# Mutating a helical minibinder against YifE

A methionine stood out on the acidic C-terminal helix of the target, the UPF0438 protein YifE from Gammaproteobacteria, offering a hydrophobic foothold among charged neighbours. The starting design, a three-helix minibinder of 76 residues, covered this helix and reached across to an arginine-bearing loop nearer the target's N-terminus.

Target sequence: MAESFTTTNRFFDNKYYPRGFSRHGDFTIKEAQLLERHGYAFNELDLGKREPVTAEEKQFVEVCRGIREPATEAERVWSKYMTRIKRPKRFHTLSGGKPQMEGVDDFVETDD

Starting binder sequence: SEREMRERLREIIERARRKFSRKLRDPEHREDAEQMLRYLLEDLERGEDIGELIEELMAFARRNKRMIREERARNQ

Structure prediction before any mutation:
Amino acid sequence: MAESFTTTNRFFDNKYYPRGFSRHGDFTIKEAQLLERHGYAFNELDLGKREPVTAEEKQFVEVCRGIREPATEAERVWSKYMTRIKRPKRFHTLSGGKPQMEGVDDFVETDD
Amino acid sequence: SEREMRERLREIIERARRKFSRKLRDPEHREDAEQMLRYLLEDLERGEDIGELIEELMAFARRNKRMIREERARNQ
């Protein structure tokens, strides 16, 4: 039986996640593991370098094309990843610089 | 100084660890948060850039505050 998202390559992103997907605050450990294990296949499917074979892969590609909303964990995690790497980071601050230490403390301690 | 900033950031991370350990109810969410903050402390001690560590902590805190709210809504 064919398995979805098979690959022999672990997935890394040294530009946006140089310390690993679990070390930048964006992903839970399970999400990071999913990206490491299957992200190469996700990327190839997204770019059209690999034809989807399974129903899961075909649905995944539809999500990448904007035809369908993310429904599976794979689709949600890949969509989150693509959103994070396609949005500009705050490399410069229009309002006066990087967060100060004092602002960090207040943010961590306050409830929403 | 950089040493003072790192020590202060360590204190903030330790307070975050205590807060989220108390506030998160789902054991899986608690274990994830504990490990993520442990990674953050390791990177801090390894000398990673303070600005990057602050951004990571802020992203972590934002995500886990949302998770606490979702747990509260689900458990009612």

All structures and binding outcomes here were computed, and none was measured. Each variant was built on and compared with the reference, meaning the best design up to that point. Mutated positions always belong to the binder, and target residues are identified as such.

## 1. A to W at position 59

Grafting A to W at position 59 onto the starting design loosened its predicted grip on the target. Binder A59, in helix 3, had rested against target G25. The variant could not be placed reliably, so the tryptophan's contacts were unknown. Alanine against glycine allows two backbones to approach closely, and an indole ring may have fitted poorly there. The mutation was dropped.

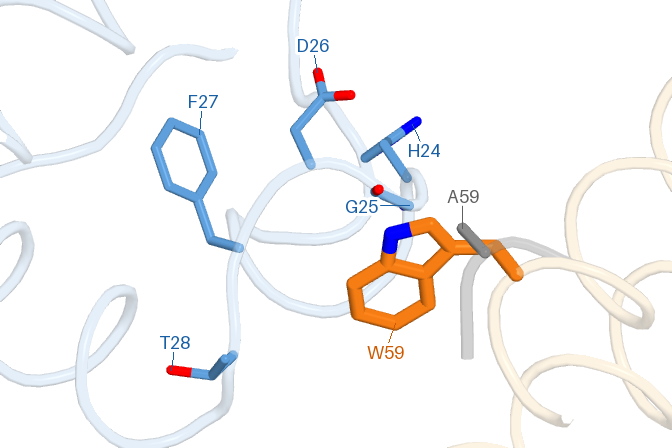
A to W at position 59 near target H24, G25 and D26, with the old side chain in gray, the new one in orange and target residues in blue. Here and below, any dashes link polar atoms that lie close in one sampled model; some don't hold up in repeat predictions, and the text doesn't count them.

## 2. D to Q at position 32 and E to D at position 56

The variant with D to Q at position 32 and E to D at position 56 was predicted to lose affinity. In helix 2, binder D32 had touched target T28 and hydrogen-bonded to the backbone of target I29. In helix 3, binder E56 had formed a salt bridge with target R19 and lain against target R23 and H24. No dependable complex emerged, and this variant alone could not show which mutation was responsible. The reference stayed.

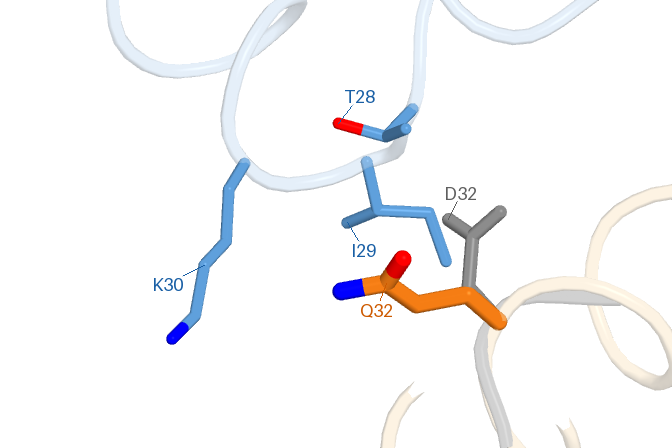
D to Q at position 32, overlaid on the earlier design's pose, with target T28, I29 and K30.

## 3. D to Q at position 32

The variant carrying only D to Q at position 32 was computed to be affinity-lowering. Its binding geometry was uncertain, but this mutation was evidently enough to do harm. A short carboxylate is well suited to accepting a hydrogen bond from a backbone amide, and the longer, neutral glutamine probably could not reproduce the bond to target I29. Binder D32 was retained.

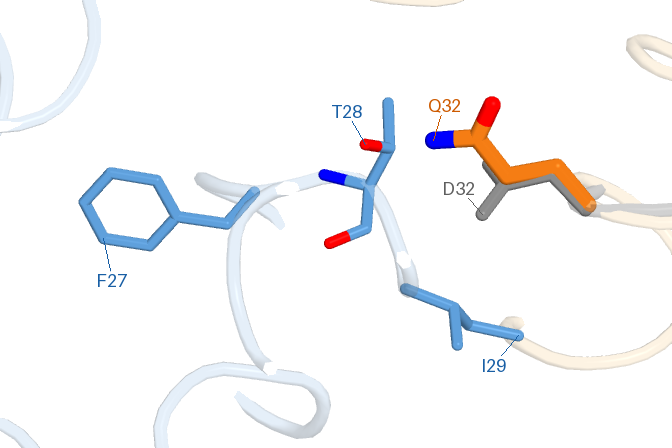
D to Q at position 32, laid onto the earlier design's pose beside target F27, T28 and I29.

## 4. D to N at position 32 and M to E at position 36

Under D to N at position 32 and M to E at position 36, predicted binding was worse. Binder M36, a turn along helix 2 from D32, had leaned on target S22, and neither new side chain could be located with confidence. Asparagine kept the shape of aspartate without its charge, while glutamate put a charge in place of a nonpolar contact. Either could have caused the loss, and neither was kept.

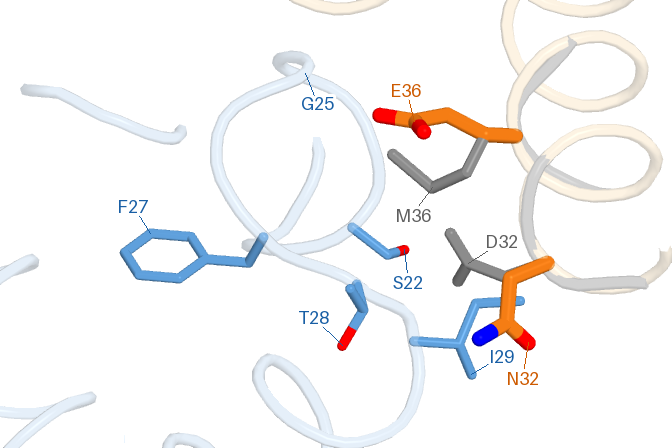
D to N at position 32 and M to E at position 36, overlaid on the earlier design's pose, with target S22, T28 and I29.

## 5. R to M at position 8

Introducing R to M at position 8 left the modelled grip about unchanged. Binder R8, in helix 1, had packed against target M101 and formed a salt bridge with target E102. Methionine preserved the packing and gave up the bridge, which suggested that this charge pair contributed little. With no clear gain, the reference remained in place.

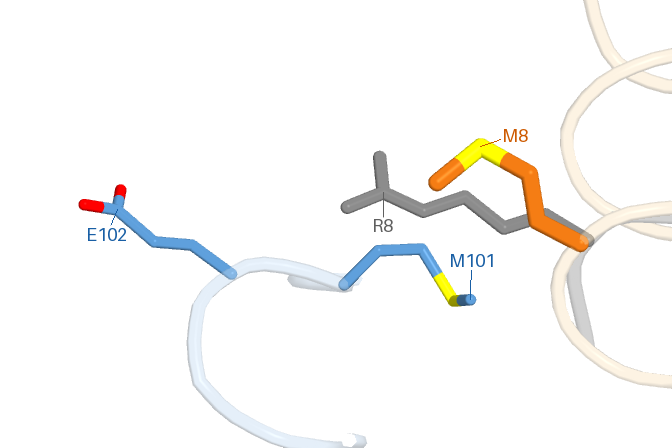
R to M at position 8, with target M101 and E102.

## 6. A to H at position 59 and R to N at position 62

The variant with A to H at position 59 and R to N at position 62 was expected to keep roughly the affinity of the reference. Binder H59 still met target G25, and it added packing with target F91 and hydrogen bonds to target D26 and the K89 backbone. Binder N62 stayed against target F107 and also reached F91.

Position 59 could therefore hold a ring smaller than tryptophan's, at least alongside this second mutation. The extra contacts brought no net benefit, and the pair was not carried forward.

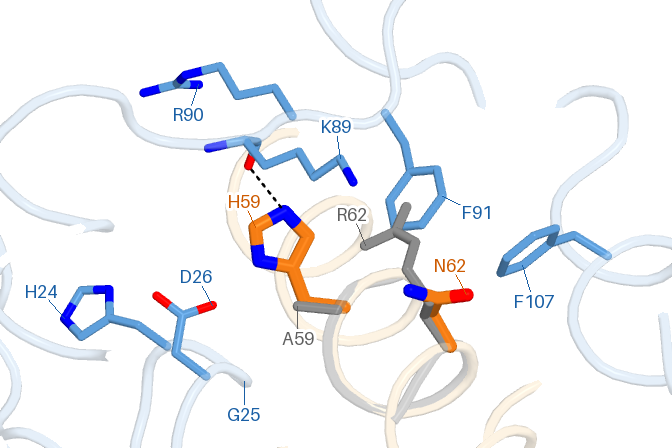
A to H at position 59 and R to N at position 62, with target G25, D26, K89, F91 and F107.

## 7. E to Q at position 28 and A to I at position 61

The combination of E to Q at position 28 and A to I at position 61 was classed by the prediction as affinity-lowering. Binder E28, in helix 2, had paired with target K30, and binder A61, in helix 3, had sat against target F107. The new complex was too uncertain to interpret. Loss of the salt bridge and crowding by a branched side chain were both plausible causes. Both mutations were discarded.

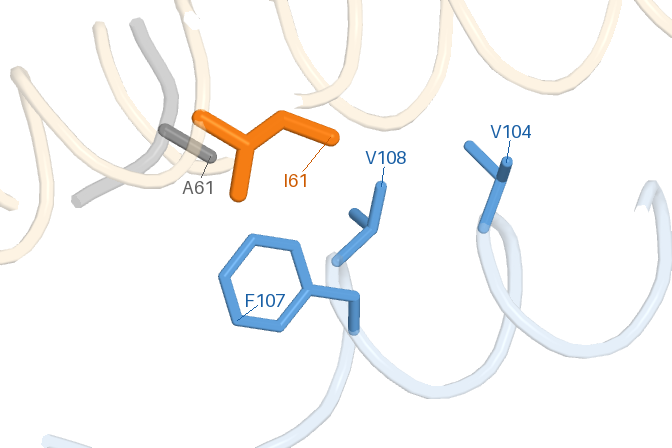
A to I at position 61, with target V104, F107 and V108.

## 8. M to E at position 36 and R to K at position 46

With M to E at position 36 and R to K at position 46, computed binding was worse. Binder M36 had contacted target S22, while binder R46 had stood near the like charge of target R23, a repulsion that lysine would not necessarily remove. No trustworthy placement was found. Both variants with glutamate at position 36 had now fared badly, which cast suspicion on it, although it had not been tested alone. The reference was unchanged.

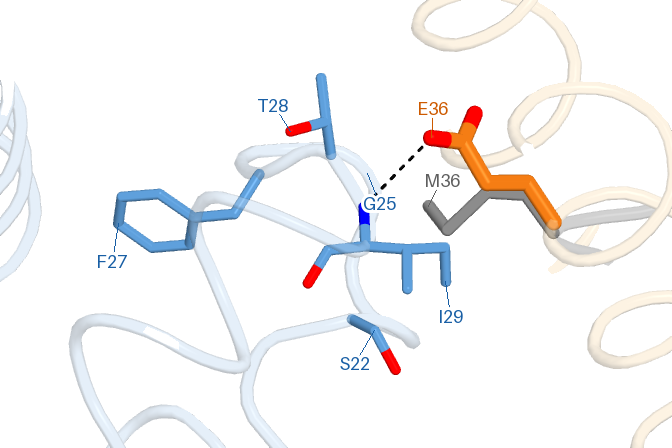
M to E at position 36, with target S22, G25, F27, T28 and I29.

## 9. Y to Q at position 39

Grafting Y to Q at position 39 onto the reference made little difference to its predicted grip. The ring of binder Y39, in helix 2, had lain against target R23, whereas glutamine only grazed target R23 and I29. The close approach of binder R46 to target R23 also disappeared. Either the aromatic contact mattered little or reduced repulsion offset its loss. The tyrosine stayed.

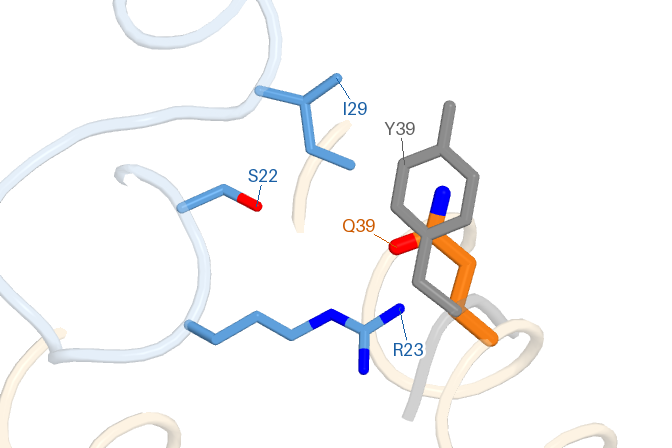
Y to Q at position 39, with target S22, R23 and I29.

## 10. D to K at position 43

The variant with D to K at position 43 was predicted to lose affinity. Binder D43, in helix 2, had formed salt bridges with target R19 and R23. The lysine's contacts could not be established, but reversing the charge would be expected to replace attraction to these arginines with repulsion. The mutation was rejected.

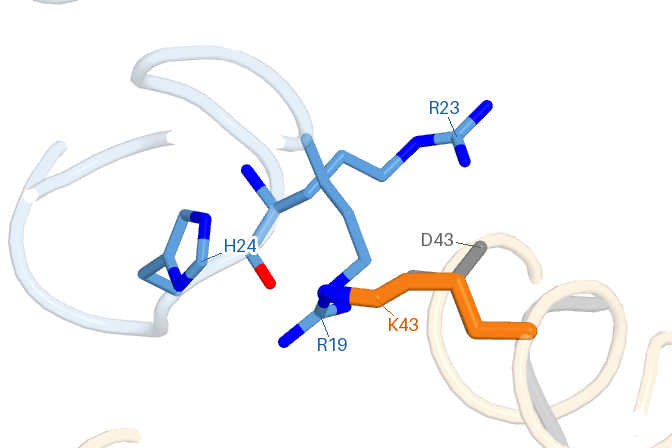
D to K at position 43, superimposed on the earlier design's pose, with target R19, R23 and H24.

## 11. R to K at position 8

The mutation R to K at position 8 was modelled as affinity-preserving. Lysine continued to pack against target M101 but, despite its positive charge, did not keep the salt bridge with target E102. Arginine, methionine and lysine had performed alike, so their shared feature, a long chain able to lie on target M101, seemed sufficient. The reference kept its arginine.

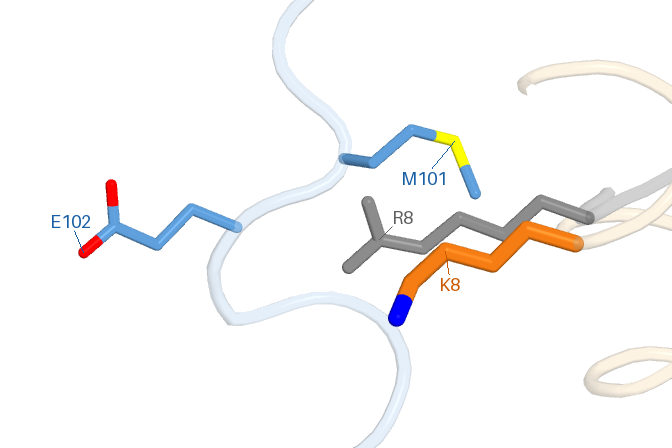
R to K at position 8, with target M101 and E102.

## 12. L to F at position 9 and K to I at position 65

Under L to F at position 9 and K to I at position 65, predicted binding was essentially unaffected. Binder L9, in helix 1, had packed against target M101. Binder K65, in helix 3, had hydrogen-bonded to target F107 and T110 and touched D112. An isoleucine side chain cannot make such bonds, so the old contacts did not explain the tie. The variant also lacked a reliable binding geometry, making it weak evidence of tolerance, and it was not adopted.

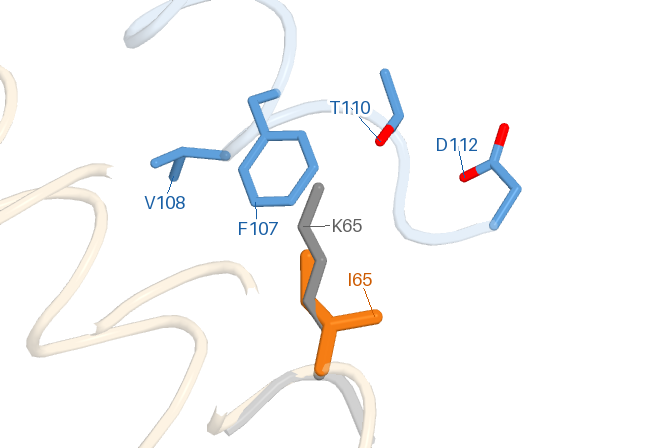
K to I at position 65, with target F107, V108, T110 and D112.

## 13. E to D at position 56

Placing E to D at position 56 alone on the reference greatly improved its predicted grip. Binder D56 kept the salt bridge with target R19 and the packing against H24, ceased to lean on target R23, and gained a hydrogen bond to target H24. Removing a methylene apparently set the carboxylate where it could engage both the arginine and the histidine, with less flexibility to lose on binding.

This variant became the reference. The same mutation had been present in variant 2, where the harmful glutamine at position 32 had evidently masked its benefit.

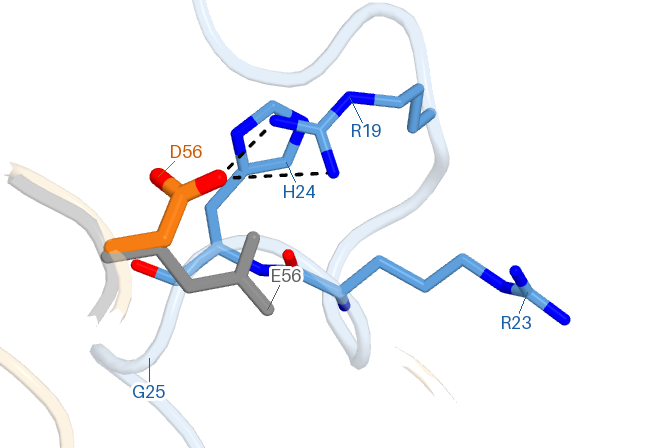
E to D at position 56, with target R19, R23, H24 and G25.

## 14. K to L at position 23 and L to I at position 53

The variant with K to L at position 23 and L to I at position 53 was predicted to lose a great deal of affinity. Binder K23, in helix 1, had formed a salt bridge with target D111, which leucine scarcely reached. Binder L53, in helix 3, had only brushed target R19, and isoleucine made no consistent contact.

The hydrogen bond from binder D56 to target H24 also vanished. The loss could have come from the missing salt bridge, from a β-branched residue disturbing helix 3, or from both. Neither mutation was kept.

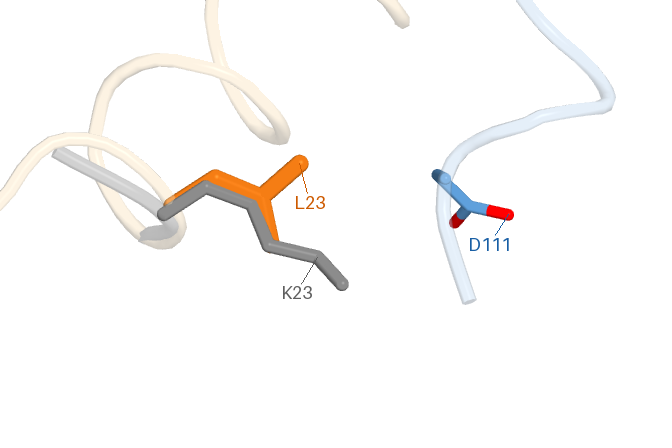
K to L at position 23, with target D111.

## 15. L to Q at position 40

The mutation L to Q at position 40 was computed to be affinity-enhancing. Binder L40, in helix 2, had made only glancing contact with target R23, and glutamine had no stable target partner, so local contacts did not explain the gain.

Elsewhere, salt bridges formed between binder R8 and target D105 and between binder R15 and target E109, while some packing on target V108 was lost. A small shift in how the helices sat was one possible reading. The variant, which also carried binder D56, became the reference.

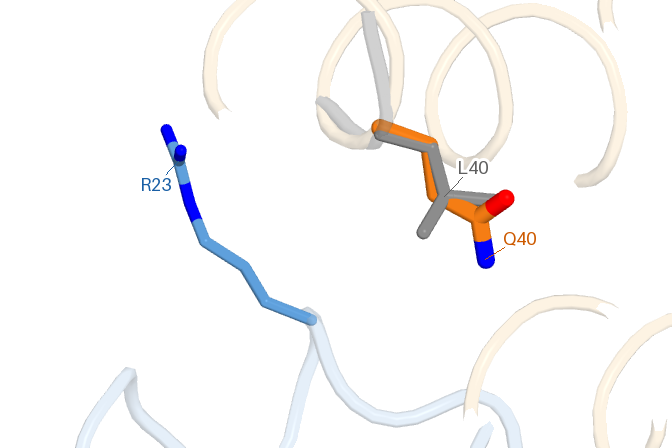
L to Q at position 40, with target R23.

## 16. E to W at position 52 and L to D at position 53

With E to W at position 52 and L to D at position 53, modelled binding was far worse. Both helix 3 positions had been at the fringe of the interface, near target R19. Binder W52 remained marginal, while binder D53 gained a salt bridge with that arginine and binder E48 lost its packing against it.

The new bridge was not enough. Both variants that replaced binder L53 had fallen sharply, hinting that this leucine supported the binder's fold, though each included another mutation. The pair was dropped.

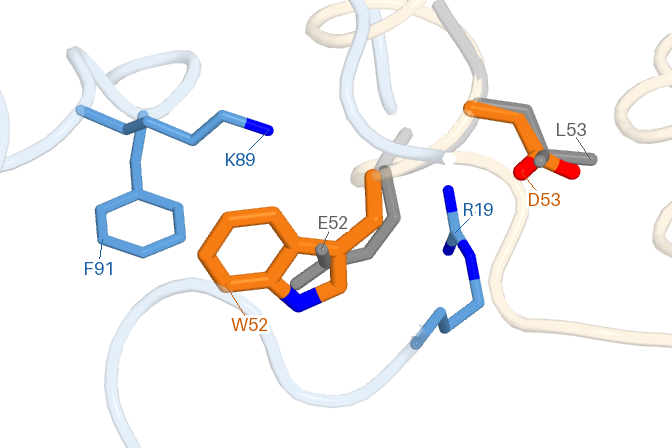
E to W at position 52 and L to D at position 53, with target R19, K89 and F91.

## 17. M to Q at position 36 and R to E at position 63

Grafting M to Q at position 36 and R to E at position 63 onto the reference improved its predicted grip. Binder Q36 packed against target I29, where methionine had met target S22. In helix 3, binder R63 had touched target T28 and hydrogen-bonded to the G25 backbone. Binder E63 instead formed salt bridges with target K80 and R84, although it also lay against the like-charged target D26.

Reaching this basic patch plausibly outweighed the repulsion, but neither mutation was tested separately. Both were carried into the new reference.

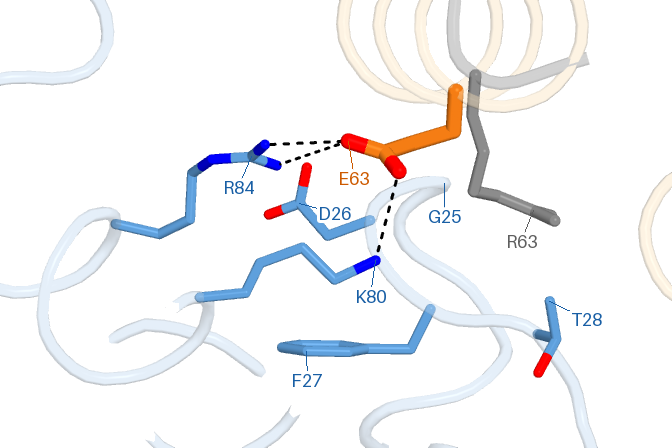
R to E at position 63, with target G25, D26, T28, K80 and R84.

## 18. D to W at position 43

The variant with D to W at position 43 was expected to suffer a large loss of affinity. Binder D43 had still been bridging target R19 and R23, and without it no convincing complex was obtained. Tryptophan can stack against arginine, but that evidently did not substitute here. Together with the lysine result, this pointed to a need for a compact, negative side chain. The aspartate stayed.

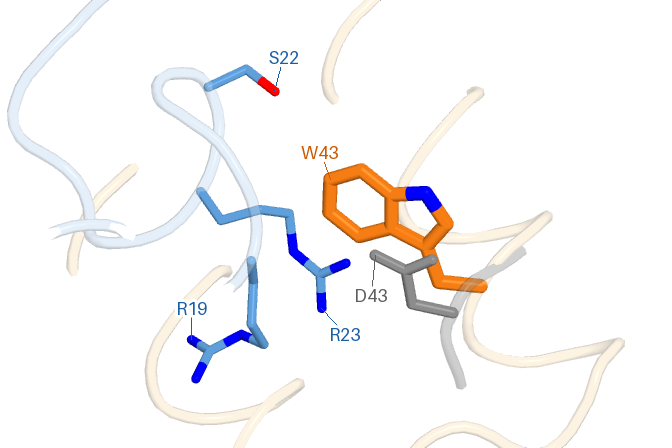
D to W at position 43, with target R19, S22 and R23.

## 19. M to V at position 58

The mutation M to V at position 58 was predicted to be affinity-preserving. Binder M58, in helix 3, had packed against target V104 and F107. Valine held those contacts and added target P99, so this hydrophobic surface appeared to accept either shape. The mutation offered no clear advantage and was not adopted.

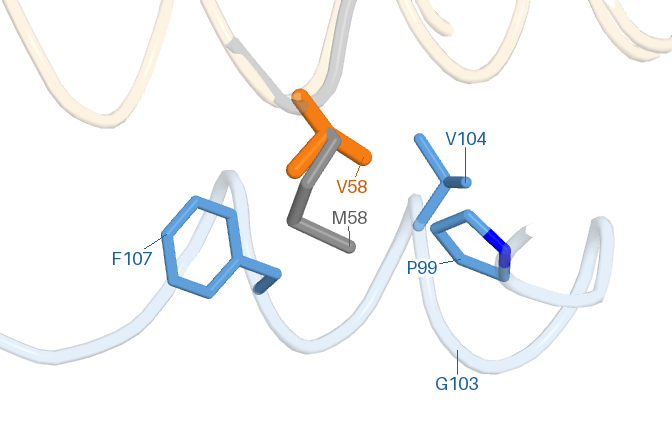
M to V at position 58, with target P99, G103, V104 and F107.

## The final design

The best design was variant 17, which combined M to Q at position 36, L to Q at position 40, E to D at position 56 and R to E at position 63. It was predicted to bind far better than the starting design, and its interface was modelled with confidence.

Final binder sequence: SEREMRERLREIIERARRKFSRKLRDPEHREDAEQQLRYQLEDLERGEDIGELIEDLMAFARENKRMIREERARNQ

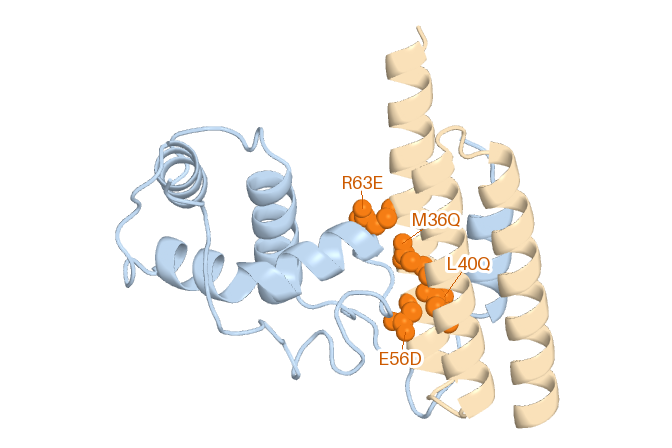
The whole final complex, with the target in pale blue, the binder in pale orange and the side chains that differ from the start as orange spheres.

## What YifE wanted from a binder

The predictions favored short acidic side chains along the target's R19 to I29 stretch. Binder D56 engaged target R19 and H24, binder D43 bridged target R19 and R23, and binder D32 bonded to the backbone of target I29. Length mattered as well as charge, since aspartate far outperformed glutamate at position 56. Glutamate at position 63, facing target K80 and R84, was favored together with glutamine at position 36. Glutamine at position 40 helped without steady target contact.

At the target's C-terminal helix, the favored design placed nonpolar surface from positions 5, 8, 9, 12 and 54 around target M101, and from positions 57, 58 and 61 against target V104 or F107. Positions 8 and 58 accepted alternatives that preserved this packing. Basic residues at positions 15, 19 and 23 complemented target D105, E109 and D111.

The predictions argued against glutamine at position 32, lysine or tryptophan at position 43, and tryptophan at position 59. On the weaker evidence of paired mutations, they also discouraged glutamate at position 36, replacement of binder K23 or L53, and glutamine at position 28 combined with isoleucine at position 61.